Scientist: The target is an SRPBCC domain-containing protein from Maritimibacter: MTEPLVSAATLIETNANACYEAFADPTQMCRFWFPRSTGRLETGARVSWFLSDASDAIEIPVRVISAVSGTEIVLDWGDPDAPTRVTFNFEDRDGQTVIRITETGHAGSGDEKLATVLDSQGGFNQLVIAAKAWLEHGVAVDIVSAHVT

The starting minibinder is: HKSRKEIMEELREEYMEHLVNQLEKFESVVPISAYRGILMRWVYPFIKDLDEEEFEEFAEKFRERLEERGFDEEKIEEILEIIREAWEEYRRR

A model of the two together, with the target as the first chain:
Amino acid sequence: MTEPLVSAATLIETNANACYEAFADPTQMCRFWFPRSTGRLETGARVSWFLSDASDAIEIPVRVISAVSGTEIVLDWGDPDAPTRVTFNFEDRDGQTVIRITETGHAGSGDEKLATVLDSQGGFNQLVIAAKAWLEHGVAVDIVSAHVT
Amino acid sequence: HKSRKEIMEELREEYMEHLVNQLEKFESVVPISAYRGILMRWVYPFIKDLDEEEFEEFAEKFRERLEERGFDEEKIEEILEIIREAWEEYRRR
């Protein structure tokens, strides 16, 4: 039994609570990921992430399934009729943190599903590096607005 | 204290490892040409500001990583060609 699993991870030289807060707190997350968010990630919250500050910005609906402070965030995002599930894990490693991000539940089959999975994998690989830049150095790496077609 | 340039160089090194891991995972399943545009988007944030000398250094390190993982020369050249195309395209913006 195999469902394609998107997975990215990196070691961050700071504590798990700080890493968790970088994602849960929109005043931080918007510095390194999506530029606009409607709220904090809390269990049961429904928020929207936007790809830009433009009035016609693409909106990503987000439904927080659970948010355990300093440990884990589980959310569903994207098309409400066919969301994917993203899990953020913050594992303490001797005062540093392994951030691990996984995504499952991609719809479709064949080449269309593979393309979606590959695109997501690339994005999460960029995200863990952008998170490191922010958490370790206070550097904002623009990974979202750089995807211009 | 590290400069922003030193920070970005270290981040590119780690990001390169993620790229190689993903390519290794999927290259035997789908030809590189089938996801060319996705690959270009993968590299964009970390190479767009490189000058030619910096890009050539990045490309050579990338080649070395691919060789270490056992990619054959034809595949490596295909991947590097796509990376260069991305760098050339994004510099025009």

Where do they meet?

Colleague: The binder's first two helices lie against a largely helical target surface, mainly Leu114 to His147. The binder has 93 residues, so higher numbers are the target's, and lower ones are the binder's unless I say otherwise. All structures and outcomes here are computed, with no experiment behind them.

Scientist: True or false: Y15A/K25N/V30F is predicted to bind less tightly than the starting design, our first baseline.

Colleague: True. On helix 1, Tyr15 lies against Asn125, Gln126 and Ile129, whereas alanine only grazes Ile129. Asn25 loses lysine's hydrogen bond to the target's Leu5 backbone. Phe30, in the loop, adds Leu118 to its Leu114 contact, apparently too little compensation.

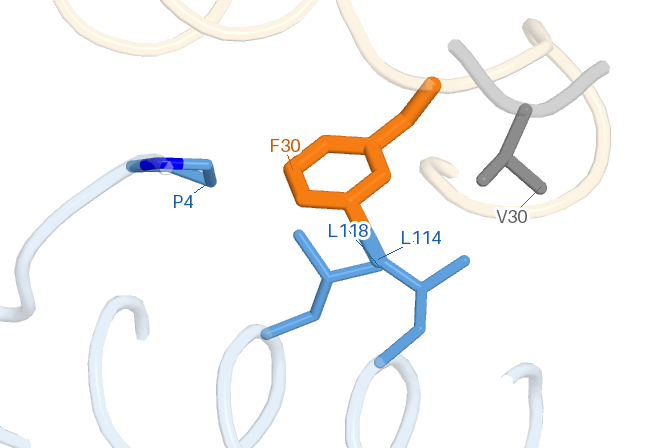
V30F near the target's Pro4, Leu114 and Leu118, with old side chains gray, new ones orange and target residues blue. The close-ups each come from a single predicted structure, whose polar contacts are dashed; only those that persist from model to model count as bonds in the text.

Scientist: What does L11E/P45W do to binding?

Colleague: Predicted binding becomes much weaker, with no reliable placement of the binder. Leu11 normally nestles against Ile129, Lys132 and Ala133, and Pro45 on helix 2 meets Ile143. Burying a charge or crowding in tryptophan could each be responsible.

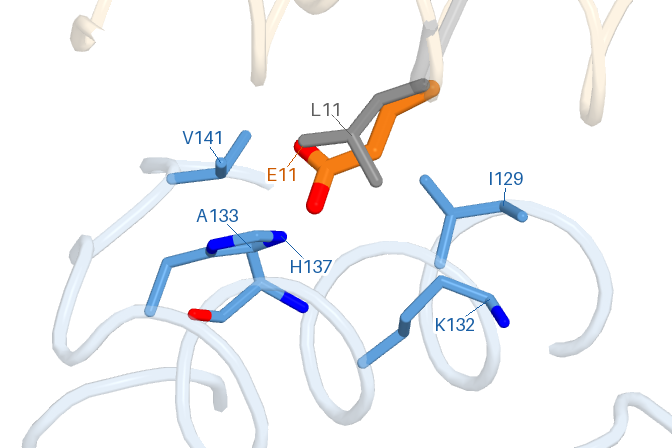
L11E overlaid on the earlier pose, near Ile129, Lys132 and Ala133.

Scientist: Does R41K/Y44T/F46L make a better binder?

Colleague: No, a worse one in the prediction. Lys41 keeps the salt bridge to Asp119 but loses the backbone hydrogen bond to Gln126. Thr44 gives up tyrosine's contact with Ala146, and Leu46 no longer reaches Gln126, Ile129 and Val141 as phenylalanine does. Helix 2 seems to lose grip.

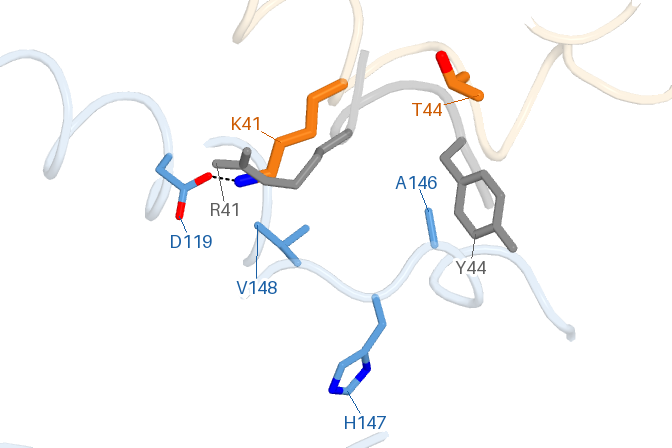
R41K and Y44T near Asp119, Ala146 and His147.

Scientist: Compared with the baseline, does Y15N/R41G/P45E improve binding?

Colleague: No, predicted binding declines sharply, and the pose is uncertain. The swaps remove Tyr15's ring, Arg41's charge beside Asp119 and Pro45's nonpolar contact with Ile143. Glycine may also loosen the helix.

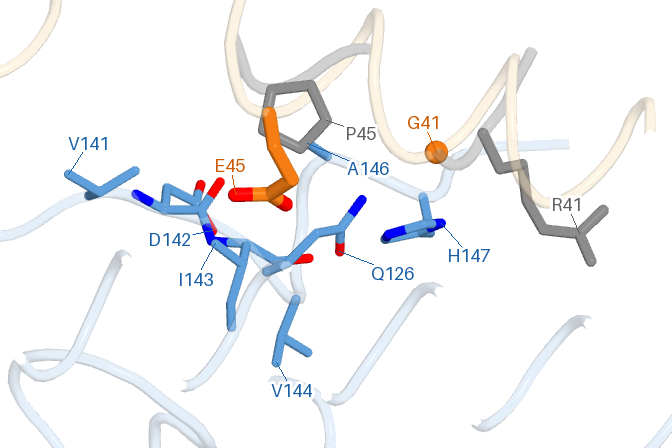
P45E and R41G overlaid on the earlier pose, near Gln126, Ile143 and His147.

Scientist: True or false: L19F/Q22M/K25R/V29L is expected to bind less tightly than the baseline.

Colleague: False; it is predicted to bind more tightly and becomes the baseline. Met22 trades glutamine's hydrogen bonds to Leu118 and Asn125 for packing against Leu118 and Gln121. Arg25 keeps the bond to the target's Leu5 and adds one to Gln121. Leu29 moves from Leu114 to the target's Met1, while position 19 stays off the interface. Methionine's greasy chain and arginine's reach plausibly help, though no swap is isolated.

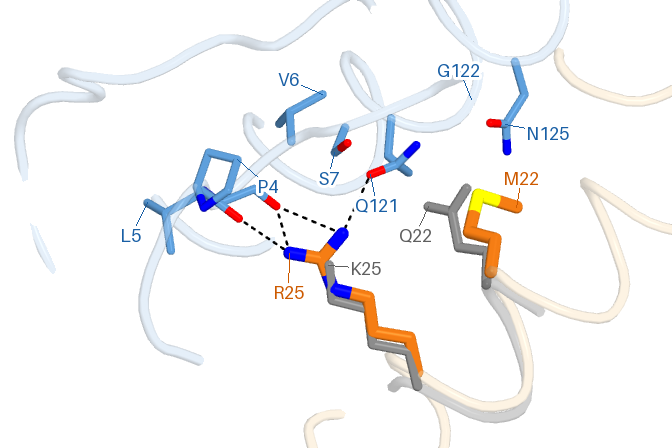
Q22M and K25R near the target's Leu5, Gln121 and Asn125.

Scientist: What consequence does E14L/L29F/V30I/V43L have?

Colleague: Modelled binding weakens. Leu14 still touches Ile129 and Lys132, but cannot make glutamate's salt bridge to Lys132 or its hydrogen bond to the target's Thr10, a likely cost. Phe29 leaves the target's Met1 and just brushes Leu114. Positions 30 and 43 change little.

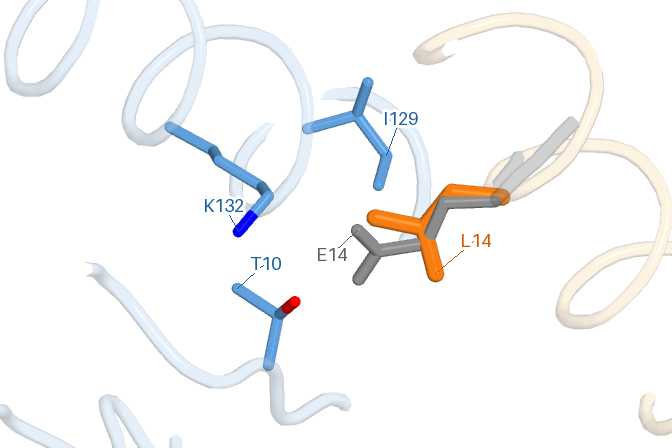
E14L near the target's Thr10, Ile129 and Lys132.

Scientist: Is M16A/Y44F a better binder?

Colleague: Yes, by prediction, and both swaps carry forward. Neither new residue holds a steady target contact, and position 44 actually loses Ala146. Elsewhere, His18 gains Val128 and a backbone hydrogen bond to Asn125, while Ile7 loses Val139 and Met8 loses Val141. The contacts don't clearly explain the gain.

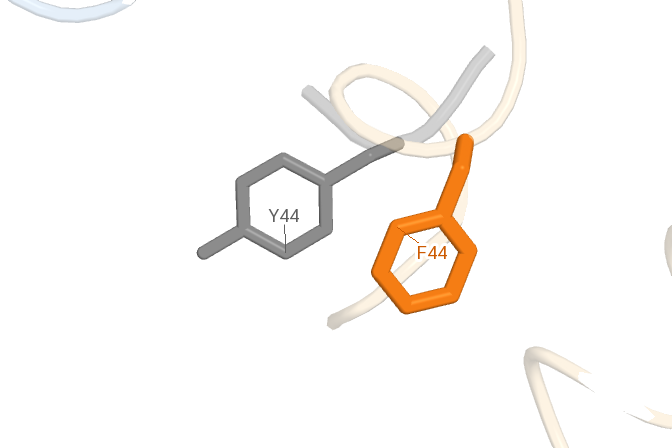
Y44F, with the old binder overlaid on the new pose and no target residue close enough to draw.

Scientist: Does I7L/Y15H/F26E improve on the baseline?

Colleague: No, computed binding falls steeply, leaving no trustworthy pose. In the baseline, Ile7 touches His137 and Phe26 covers Leu114, Val117 and Leu118. Glutamate should suit that oily patch poorly, and histidine offers less surface than Tyr15.

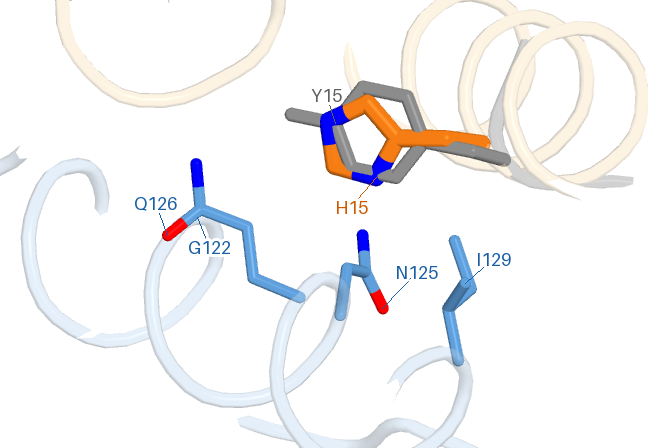
Y15H near Asn125, Gln126 and Ile129.

Scientist: True or false: H18R/M22F/W42Y binds less tightly in the model.

Colleague: True, far less, and its placement is doubtful. His18 sits against Asn125, Val128 and Ile129, Met22 against Gln121 and Gly122, and Trp42 over Gly122 and its neighbours. Glycine lets helices approach closely, so differently shaped side chains may fit badly here.

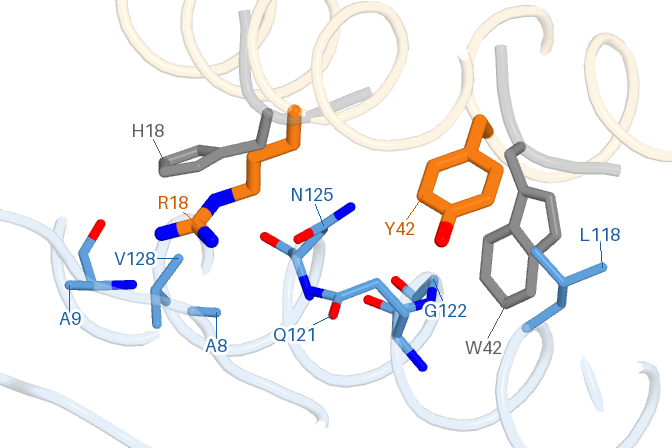
W42Y and H18R overlaid on the earlier pose, near Gly122, Asn125 and Val128.

Scientist: How does L11V/L29I affect binding?

Colleague: It becomes much weaker in the prediction. Val11 keeps Ile129 but falls short of Lys132 and Ala133. Ile29 touches Leu114, as Leu29 now does. Despite some contacts returning nearby, the shorter side chain at 11 is the likelier cause, and both new residues favor helices less than leucine.

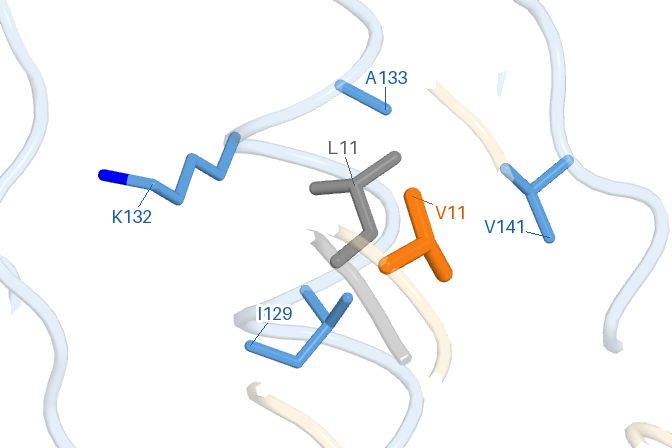
L11V near Ile129, Lys132 and Ala133.

Scientist: Does E9R/W42Q/F62M make a better binder?

Colleague: Yes, it is predicted to, and it becomes the baseline. Trp42 spreads over Asp119, Gly122, Gly123, Gln126 and His147. Gln42 covers less, staying on Gly122, but hydrogen-bonds to Leu118's backbone and makes a backbone hydrogen bond with Gln126. A slim polar side chain may suit that exposed backbone. Positions 9 and 62, the latter on helix 3, are off the interface but could contribute indirectly.

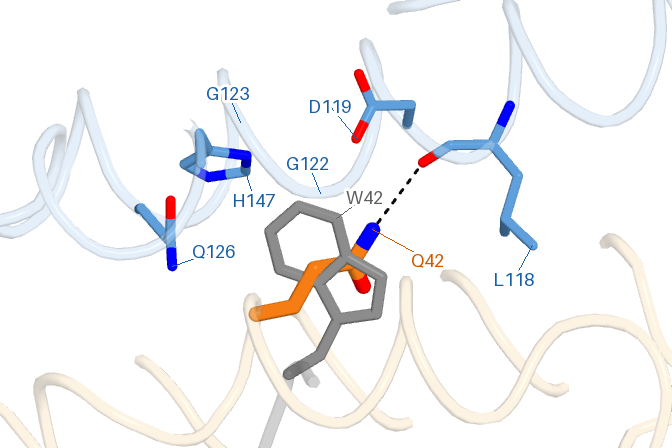
W42Q near Leu118, Gly122 and Gln126.

Scientist: Against that baseline, does L11R/I38L/Q42V improve binding?

Colleague: No, predicted binding drops heavily, with no dependable pose. Arginine puts a positive charge into Leu11's niche beside Lys132, and valine cannot supply Gln42's side-chain hydrogen bond. Leu38 reshapes a residue resting on Leu118 and Asp119. Any of these could matter.

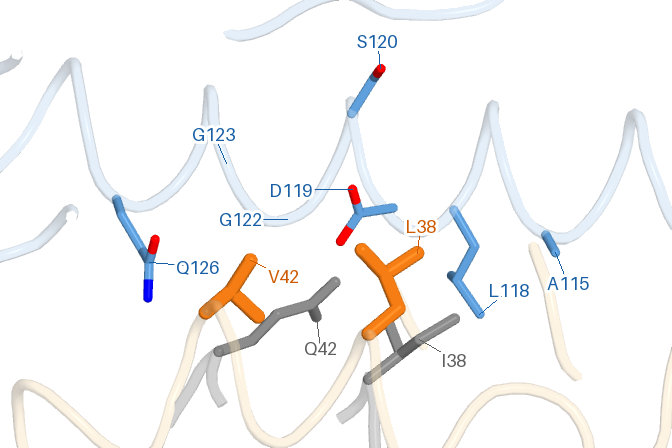
Q42V and I38L overlaid on the earlier pose, near Leu118, Asp119 and Gly122.

Scientist: True or false: E14W/Q42L is predicted to bind less tightly.

Colleague: True, by a wide margin. Trp14 rests on Lys132 without the salt bridge, and loses Ile129 and the target's Thr10. Leu42 keeps Gly122 and the backbone bond to Gln126, but loses the bond to Leu118. New hydrogen bonds from His18 and Tyr35 apparently can't make up for this.

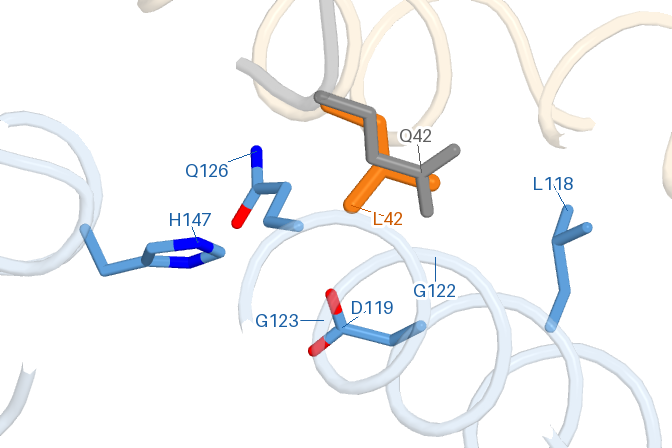
Q42L near Leu118, Gly122 and Gln126.

Scientist: What follows from E14M/L39I/F46Y?

Colleague: Computed binding becomes much weaker. Met14 keeps the packing but none of glutamate's polar bonds. Tyr46 retains Gln126 and loses Ile129 and Val141, perhaps because its hydroxyl fits that nonpolar spot badly. Ile39 gives up only a faint touch on Leu118.

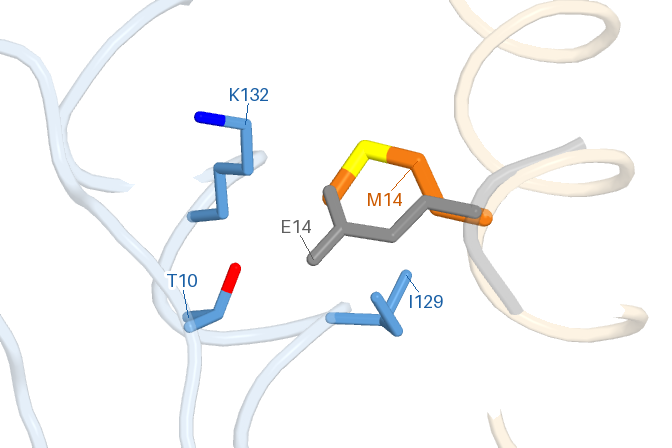
E14M near the target's Thr10, Ile129 and Lys132.

Scientist: Is E14W/Y15T/M22W/F46Y a better binder?

Colleague: No, it is predicted to be far worse, and no convincing pose emerges. The swaps alter Glu14, Tyr15 and Phe46, which all meet Ile129, and put a bulky ring where Met22 fits against Leu118 and Gln121. The blame can't be divided.

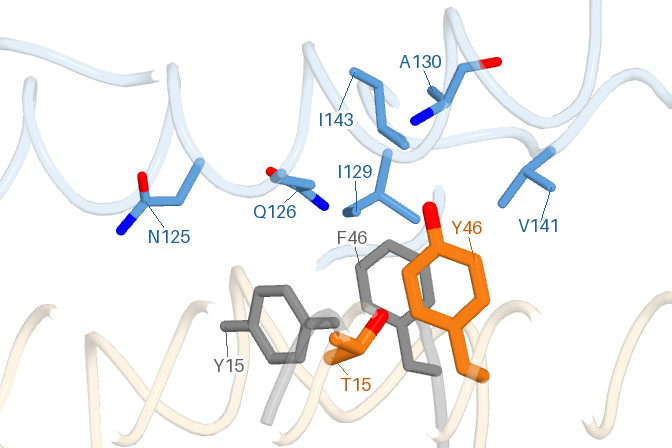
F46Y and Y15T near Gln126, Ile129 and Val141.

Scientist: Does E14A/Y15A/V30F/Q42L bind better than the baseline?

Colleague: No, predicted binding declines greatly, and the binder shifts. Both alanines merely skim Ile129, and Leu11 slips off Ile129 and Lys132. Leu42 moves to Asn125 and Gln126 without its hydrogen bonds, and Glu10 approaches the like-charged Glu136. Phe30 adds Ala115 and Leu118, but that seemingly cannot replace the hold around Ile129.

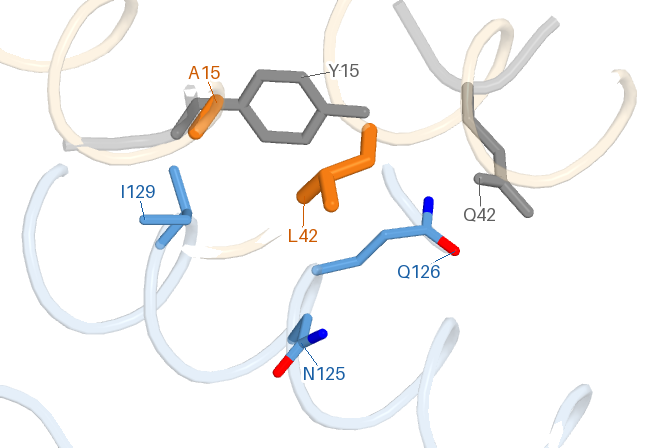
Q42L and Y15A near Asn125, Gln126 and Ile129, with the old binder overlaid on the new pose.

Scientist: Which design is best overall?

Colleague: The one carrying L19F/Q22M/K25R/V29L, M16A/Y44F and E9R/W42Q/F62M. It is predicted to bind far better than the start, with a confidently modelled interface: HKSRKEIMRELREEYAEHFVNMLERFESLVPISAYRGILMRQVFPFIKDLDEEEFEEFAEKMRERLEERGFDEEKIEEILEIIREAWEEYRRR

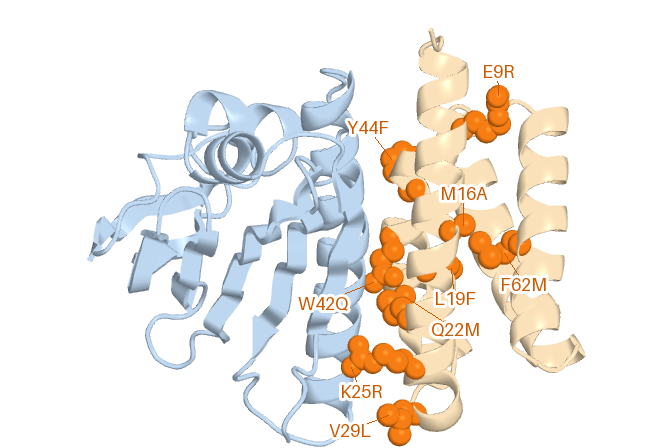
The final complex, with the target pale blue, the binder pale orange and side chains that differ from the start as orange spheres.

Scientist: So what does this target want from a binder?

Colleague: The predictions favor covering two nonpolar patches. Around Ile129, that means leucine at 11, tyrosine at 15 and phenylalanine at 46, with His18 alongside and Pro45 on Ile143. Around Leu114 and Leu118, it means Phe26 and a flexible Met22, supported by Leu29, Val30, Tyr35 and Ile38.

They also favor well-placed polar partners: glutamate at 14 for Lys132 and the target's Thr10, arginine at 25 for Gln121 and the target's Leu5, and glutamine at 42 for Leu118's backbone. Arg41 stays too, ending against His147.

They disfavor charges at 11 or 26, smaller residues at 11 or 15, rings at 22, and nonpolar replacements for Glu14 or Gln42. Every trial combines swaps, so these preferences are inferences from groups of changes.